Substitutions in a minibinder against a YceI family protein

The target is a YceI family protein from a Gemmatimonadota bacterium: MTATTATTATPVRTWKIDPSHSAVEFSARHLMITTVKGQFAEFDGVIGFDPASPDSGAAQVTIATSSITTRSADRDTHLRSPDFLDVEQFPSISFVSTGVEDVSADHTTFTVVGDLSIHGVTRPVRLATTFEGQGADPWGNMRAAFLATATIDRRDFGLVWNATLESGGVLVSNEIKLTLDVQAIGA

The starting minibinder is: SEREFYIRYAKSFYEELKEVAKKLLDHDYEIRVKTLEELIEEYDAWIEYFKEKGVEEAVELMKEYKKMAEELYEVAKKKYEEEKNQ

The two are predicted to dock like this:
Amino acid sequence: MTATTATTATPVRTWKIDPSHSAVEFSARHLMITTVKGQFAEFDGVIGFDPASPDSGAAQVTIATSSITTRSADRDTHLRSPDFLDVEQFPSISFVSTGVEDVSADHTTFTVVGDLSIHGVTRPVRLATTFEGQGADPWGNMRAAFLATATIDRRDFGLVWNATLESGGVLVSNEIKLTLDVQAIGA
Amino acid sequence: SEREFYIRYAKSFYEELKEVAKKLLDHDYEIRVKTLEELIEEYDAWIEYFKEKGVEEAVELMKEYKKMAEELYEVAKKKYEEEKNQ
Repeated sequence: MTATTATTATPVRTWKIDPSHSAVEFSARHLMITTVKGQFAEFDGVIGFDPASPDSGAAQVTIATSSITTRSADRDTHLRSPDFLDVEQFPSISFVSTGVEDVSADHTTFTVVGDLSIHGVTRPVRLATTFEGQGADPWGNMRAAFLATATIDRRDFGLVWNATLESGGVLVSNEIKLTLDVQAIGA
Repeated sequence: SEREFYIRYAKSFYEELKEVAKKLLDHDYEIRVKTLEELIEEYDAWIEYFKEKGVEEAVELMKEYKKMAEELYEVAKKKYEEEKNQ
């Protein structure tokens, strides 16, 4: 139950994230040449949002860390291990919004500010967000779409592992790009 | 616009189909057959709805995805029957 999602905002229309039509993706650079991409396959969340008043919005999301997937089974195993996400100790990544800023005149772009918790460490992040529209479905439910992006430094969350370097440099970038493609159903 | 939202929403069904196709590799074919039957029915409902809304690009996308789902269904059904007959 997400009844407490309104801890910082006036109650607005509630939207439940539809994981079947959403994606939580990340990317990093490998050897500064290629991009390693991955996603989390299991997540859940609630969004408070009214197109007439985006600044009153809120979001709460929980992501299962064990659902991390890339194109490599060996990499996925390592990412789940105590060297990295340590999914046994930290089964969830969470995000809890604290505010909405920089709402555009047409109310379609804004910044969602909130606390991102990874690996037991909580840091504020800013999600550059676009409200991409809404429409009814054949069953009478209202649906909405959002695209959000952010860049984080994995070291801020204690994710400092990298390959042993004989001459310096890094094999995988510390900067992680997040892309959140969200579809939600009005509650 | 509402039309652009519907086109974007139609495209999101492709992500759902990819996940179903990946799970066929896990050999849980009974669940895959039922899931695909439900998806095909849902796609039919969306096709009619997008026709009523006049969003032809979304209609064409959903027809394409329905065809893909039907192909996956036939694969899953055949494998389920083969597994059952072991």

All structures here are predicted, and all outcomes are computed from their interfaces rather than measured.

1. We begin with Y to F at position 49 of the binder, and predicted binding is stronger. This helix 2 residue loses its hydrogen bond to the backbone of target A136, but its ring still lies against target A136, D137 and P138. The ring, it seems, matters more than the hydroxyl. This becomes our baseline, the best design so far.

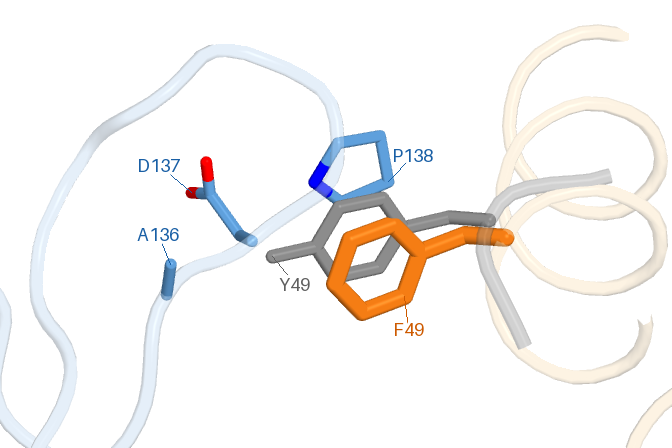
Y to F at position 49 beside target A136, D137 and P138, with the old side chain gray, the new one orange and target residues blue. Throughout, dashed lines are the polar contacts of just the one model drawn; the text counts only contacts that most of the models share.

2. Next come E to D at position 16, H to Y at 27, E to D at 41 and F to Y at 49. Predicted binding is about the same. The binder sits differently, though: its D16 has no lasting contact, its Y27 meets target I33, and its Y49 hydrogen-bonds to target H78 and D83. The new placement offers no evident advantage, so the baseline stays.

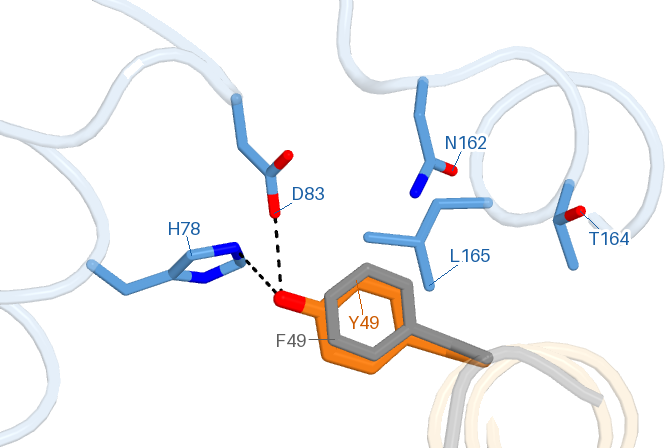
F to Y at position 49 near target H78, D83, N162 and L165, with the old binder overlaid on the new pose.

3. With F to L at position 5 and E to A at 19, both in helix 1, predicted binding strengthens. L5 keeps only G133 and Q134 of the ring's target partners, and A19 gives up a hydrogen bond to target Q39. Binder R8, however, gains a salt bridge to target D181 and a hydrogen bond to the backbone of target F146, which may compensate. Both substitutions carry forward, and neither can be credited alone.

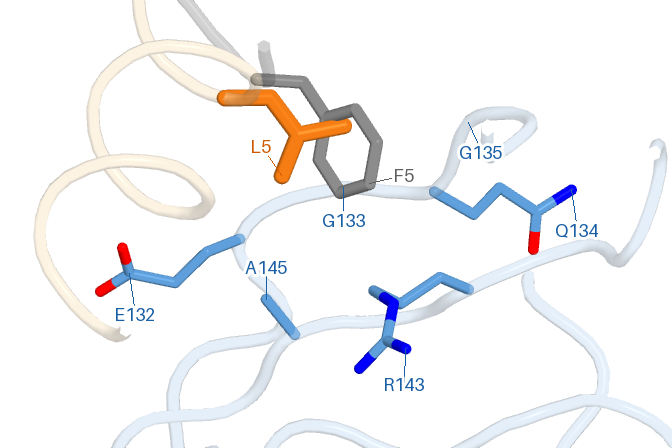
F to L at position 5, with target E132 to G135, R143 and A145.

4. This round pairs F to V at position 13 with E to Q at 16, and predicted binding is far weaker. In the baseline both residues rest against target H21, and E16 also meets target S20. The variant cannot be placed reliably, so disruption of that loop contact is only a guess.

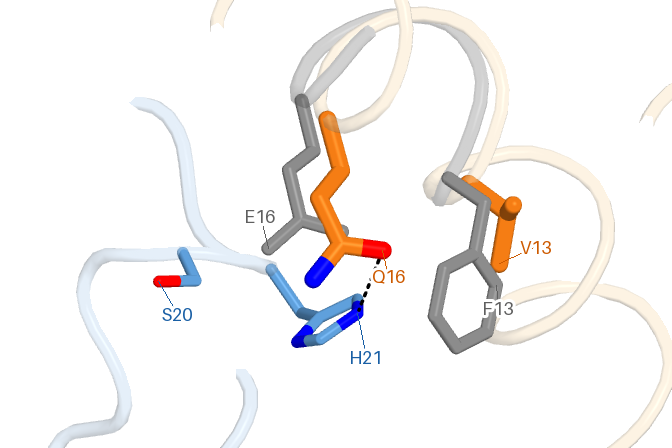
F to V at position 13 and E to Q at 16, beside target S20 and H21.

5. Changing Y to I at position 9 gives stronger predicted binding. The tyrosine's hydrogen bonds to target G135 and R143 go, while isoleucine still leans on R143, and binder Y6 regains a hydrogen bond to the backbone of target A136. A compact hydrophobic side chain may let helix 1 settle better against the strands. I9 joins the baseline.

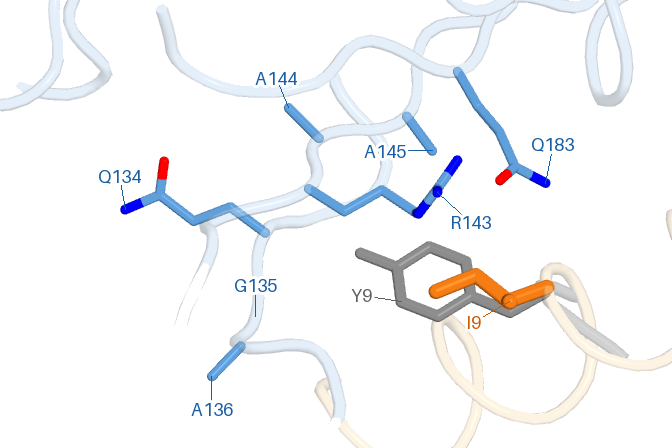
Y to I at position 9, among target residues including G135, R143 and Q183.

6. Now E to D at position 16 comes alone, and predicted binding weakens. Glutamate lies against target S20, whereas aspartate, one carbon shorter, only grazes it. Lost reach is a plausible cause in this setting, and the baseline keeps E16.

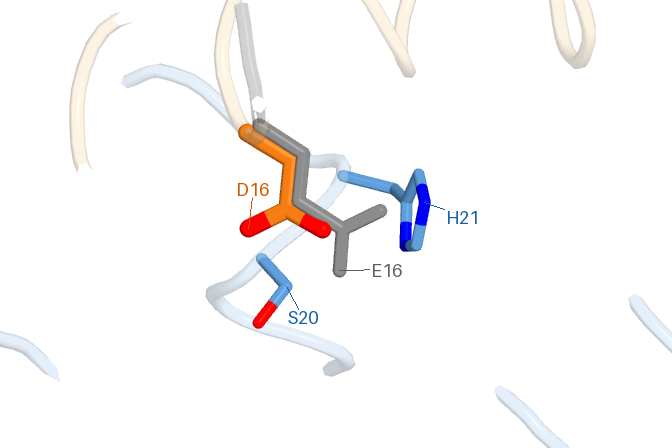
E to D at position 16, next to target S20 and H21.

7. The substitutions here are S to F at position 12, F to D at 13, E to Q at 16 and A to R at 45. Predicted binding is much weaker. F12 covers more surface but loses serine's hydrogen bonds to target H21 and Q183, and D13 hardly reaches H21. New hydrogen bonds from Q16 and R45 to the target backbone apparently cannot make up the difference, though no single culprit is isolated.

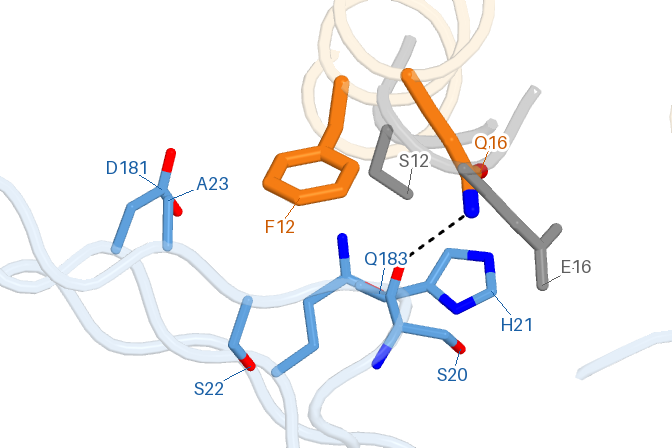
S to F at position 12 and E to Q at 16, with target S20 to A23, D181 and Q183.

8. Combining L to F at position 5, E to D at 16, E to S at 42 and E to K at 71 makes predicted binding stronger. The restored ring spans target G133 to G135 and R143 to A145, where glycines and alanines plausibly leave room for a flat aromatic group. D16 now hydrogen-bonds to target H21, S42 keeps the contact with target W139, and K71 in helix 3 has no settled target partner. All four enter the baseline, including the aspartate that hurt on its own.

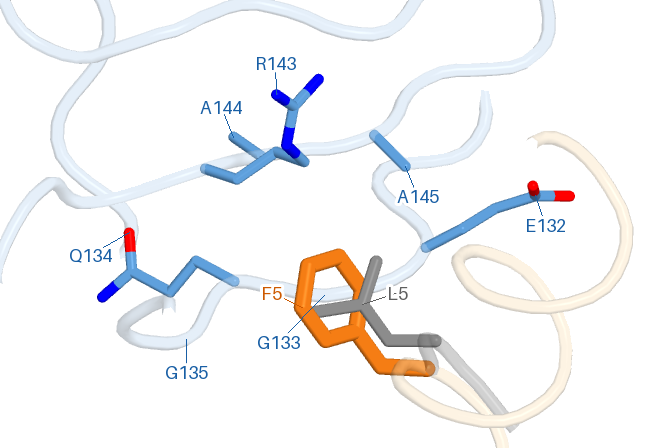
L to F at position 5, against target E132 to G135 and R143 to A145.

9. After A to G at position 45, predicted binding is essentially unchanged. Glycine only brushes target P138 and W139, where alanine rested, and binder S42 loses W139 too. These contacts appear to contribute little. A45 stays.

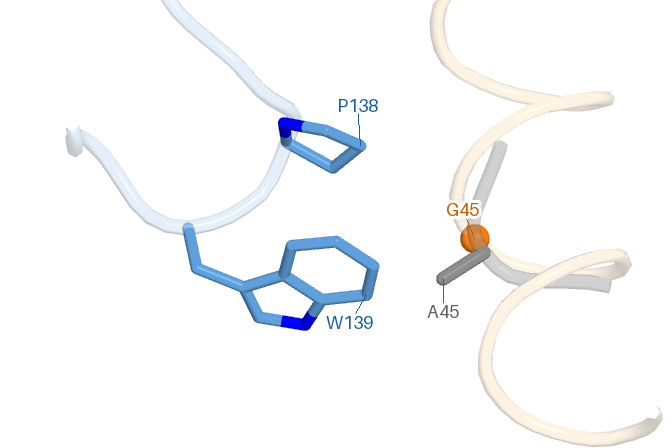
A to G at position 45, beside target P138 and W139.

10. We turn to F to V at position 5, I to L at 9, F to L at 13 and E to H at 15. The result is far weaker predicted binding. The baseline's F5 and I9 sit on the target strands, F13 meets target H21, and E15 skims target S20. With no trustworthy placement for the variant, contacts cannot tell us which substitution is responsible.

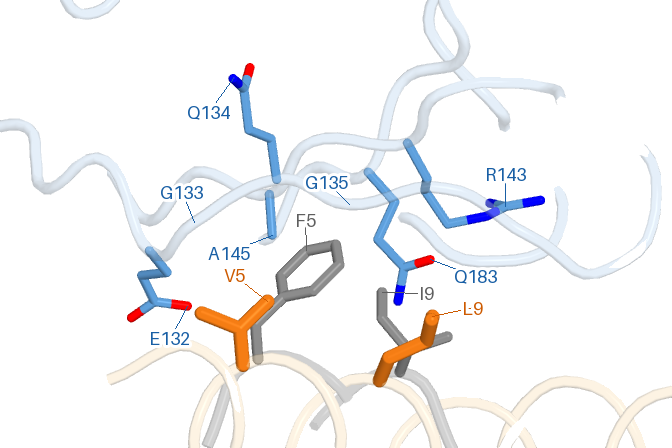
F to V at position 5 and I to L at 9, overlaid on the baseline pose near target G133 to G135, R143 and Q183.

11. F to Q at position 5, by itself, leaves predicted binding far weaker. Again no dependable arrangement emerges. A flexible polar side chain is probably a poor replacement for a ring that covers two target strands.

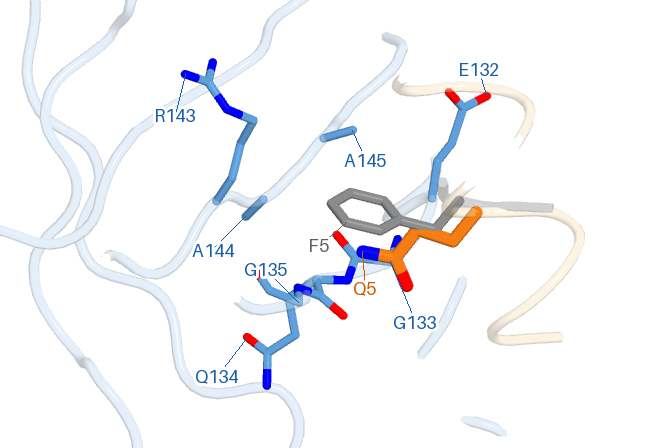
F to Q at position 5, overlaid on the baseline pose by target E132 to G135 and R143 to A145.

12. With A to Q at position 45, predicted binding holds roughly level. Glutamine keeps target W139 but loses P138, again suggesting a tolerant position. The baseline stands.

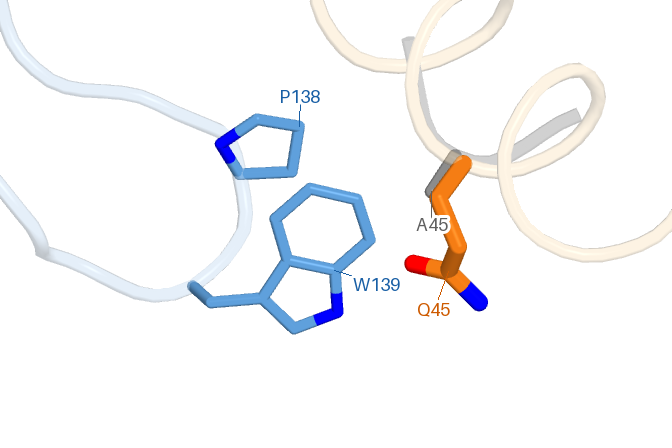
A to Q at position 45, near target P138 and W139.

13. Going back from D to E at position 16 makes little difference to predicted binding. Either acid touches target H21 and hydrogen-bonds to it, so the effect of length seems to depend on the surrounding sequence. D16 remains.

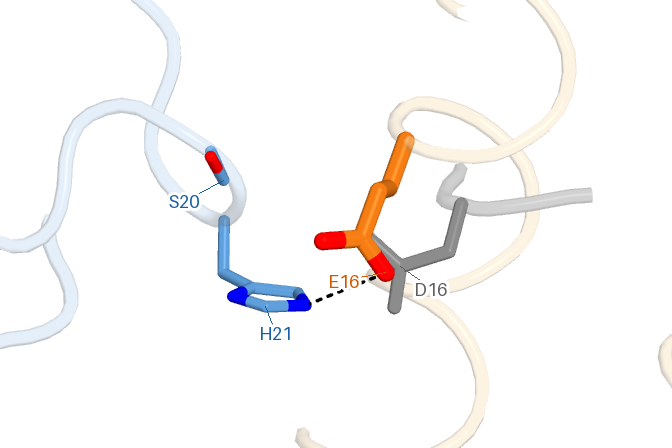
D to E at position 16, with target S20 and H21.

14. F to L at position 13 now appears alone, and predicted binding is stronger. Leucine preserves the contact with target H21, while binder W46 picks up target R143, perhaps reflecting a closer fit. This suggests that L13 alone does not explain round 10. We carry it forward.

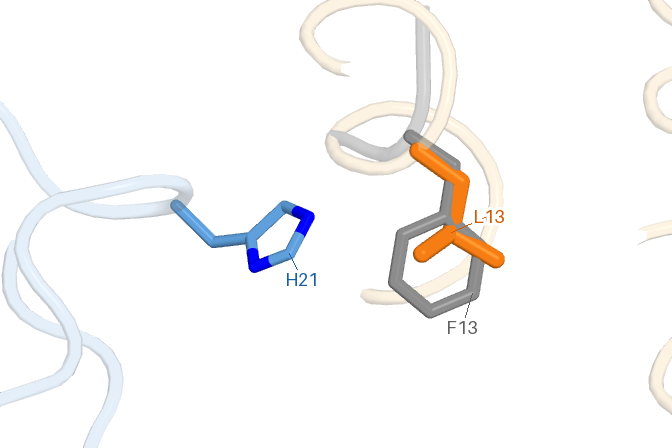
F to L at position 13, beside target H21.

15. On this baseline, F to L at position 5 yields weaker predicted binding. Leucine reaches only target G133 and Q134, and binder W46 loses target R143. The lost coverage likely matters, so the gain in round 3 may have depended on the accompanying A19 or on different neighbors. F5 is retained.

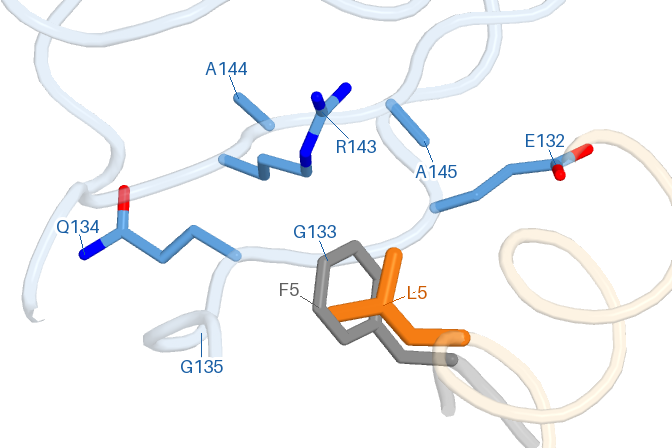
F to L at position 5, facing target E132 to G135 and R143 to A145.

The best design comes from round 14, with a confidently modelled interface and far stronger predicted binding than the start. Its new residues are I9, L13, D16, A19, S42, F49 and K71.

Its sequence is: SEREFYIRIAKSLYEDLKAVAKKLLDHDYEIRVKTLEELIESYDAWIEFFKEKGVEEAVELMKEYKKMAEKLYEVAKKKYEEEKNQ

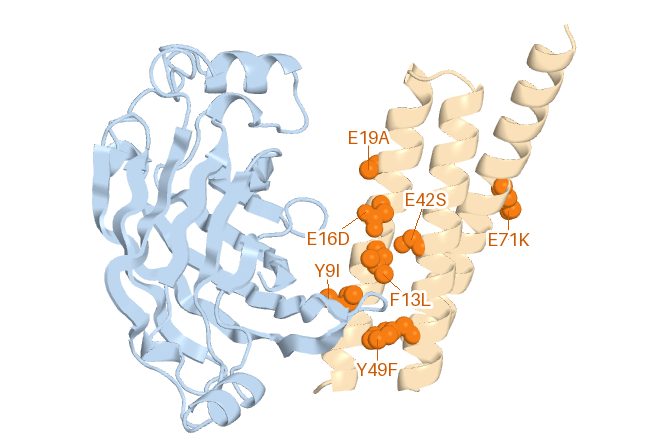
The final complex, with the target pale blue, the binder pale orange and side chains that differ from the start as orange spheres.

So what does this target want? On binder helix 1, the predictions favor phenylalanine at position 5 across the target strands, isoleucine at 9 near target Q183, and leucine at 13 against target H21. Polar contacts surround them: binder R8 pairs with target E132 and D181, a small serine at 12 hydrogen-bonds to target Q183, and either acid at 16 can engage target H21. Binder Y6 hydrogen-bonds to the backbone of target A136.

On helix 2, the favored design lays aromatic W46 and F49 over target A136 to W139, while position 45 accepts several sizes. Binder Y6, R8 and W46 are never varied, so their roles rest on modelled contacts alone. The predictions argue against a smaller or polar residue at 5 and, less certainly because the substitutions come in groups, against bulk at 12 or valine or aspartate at 13.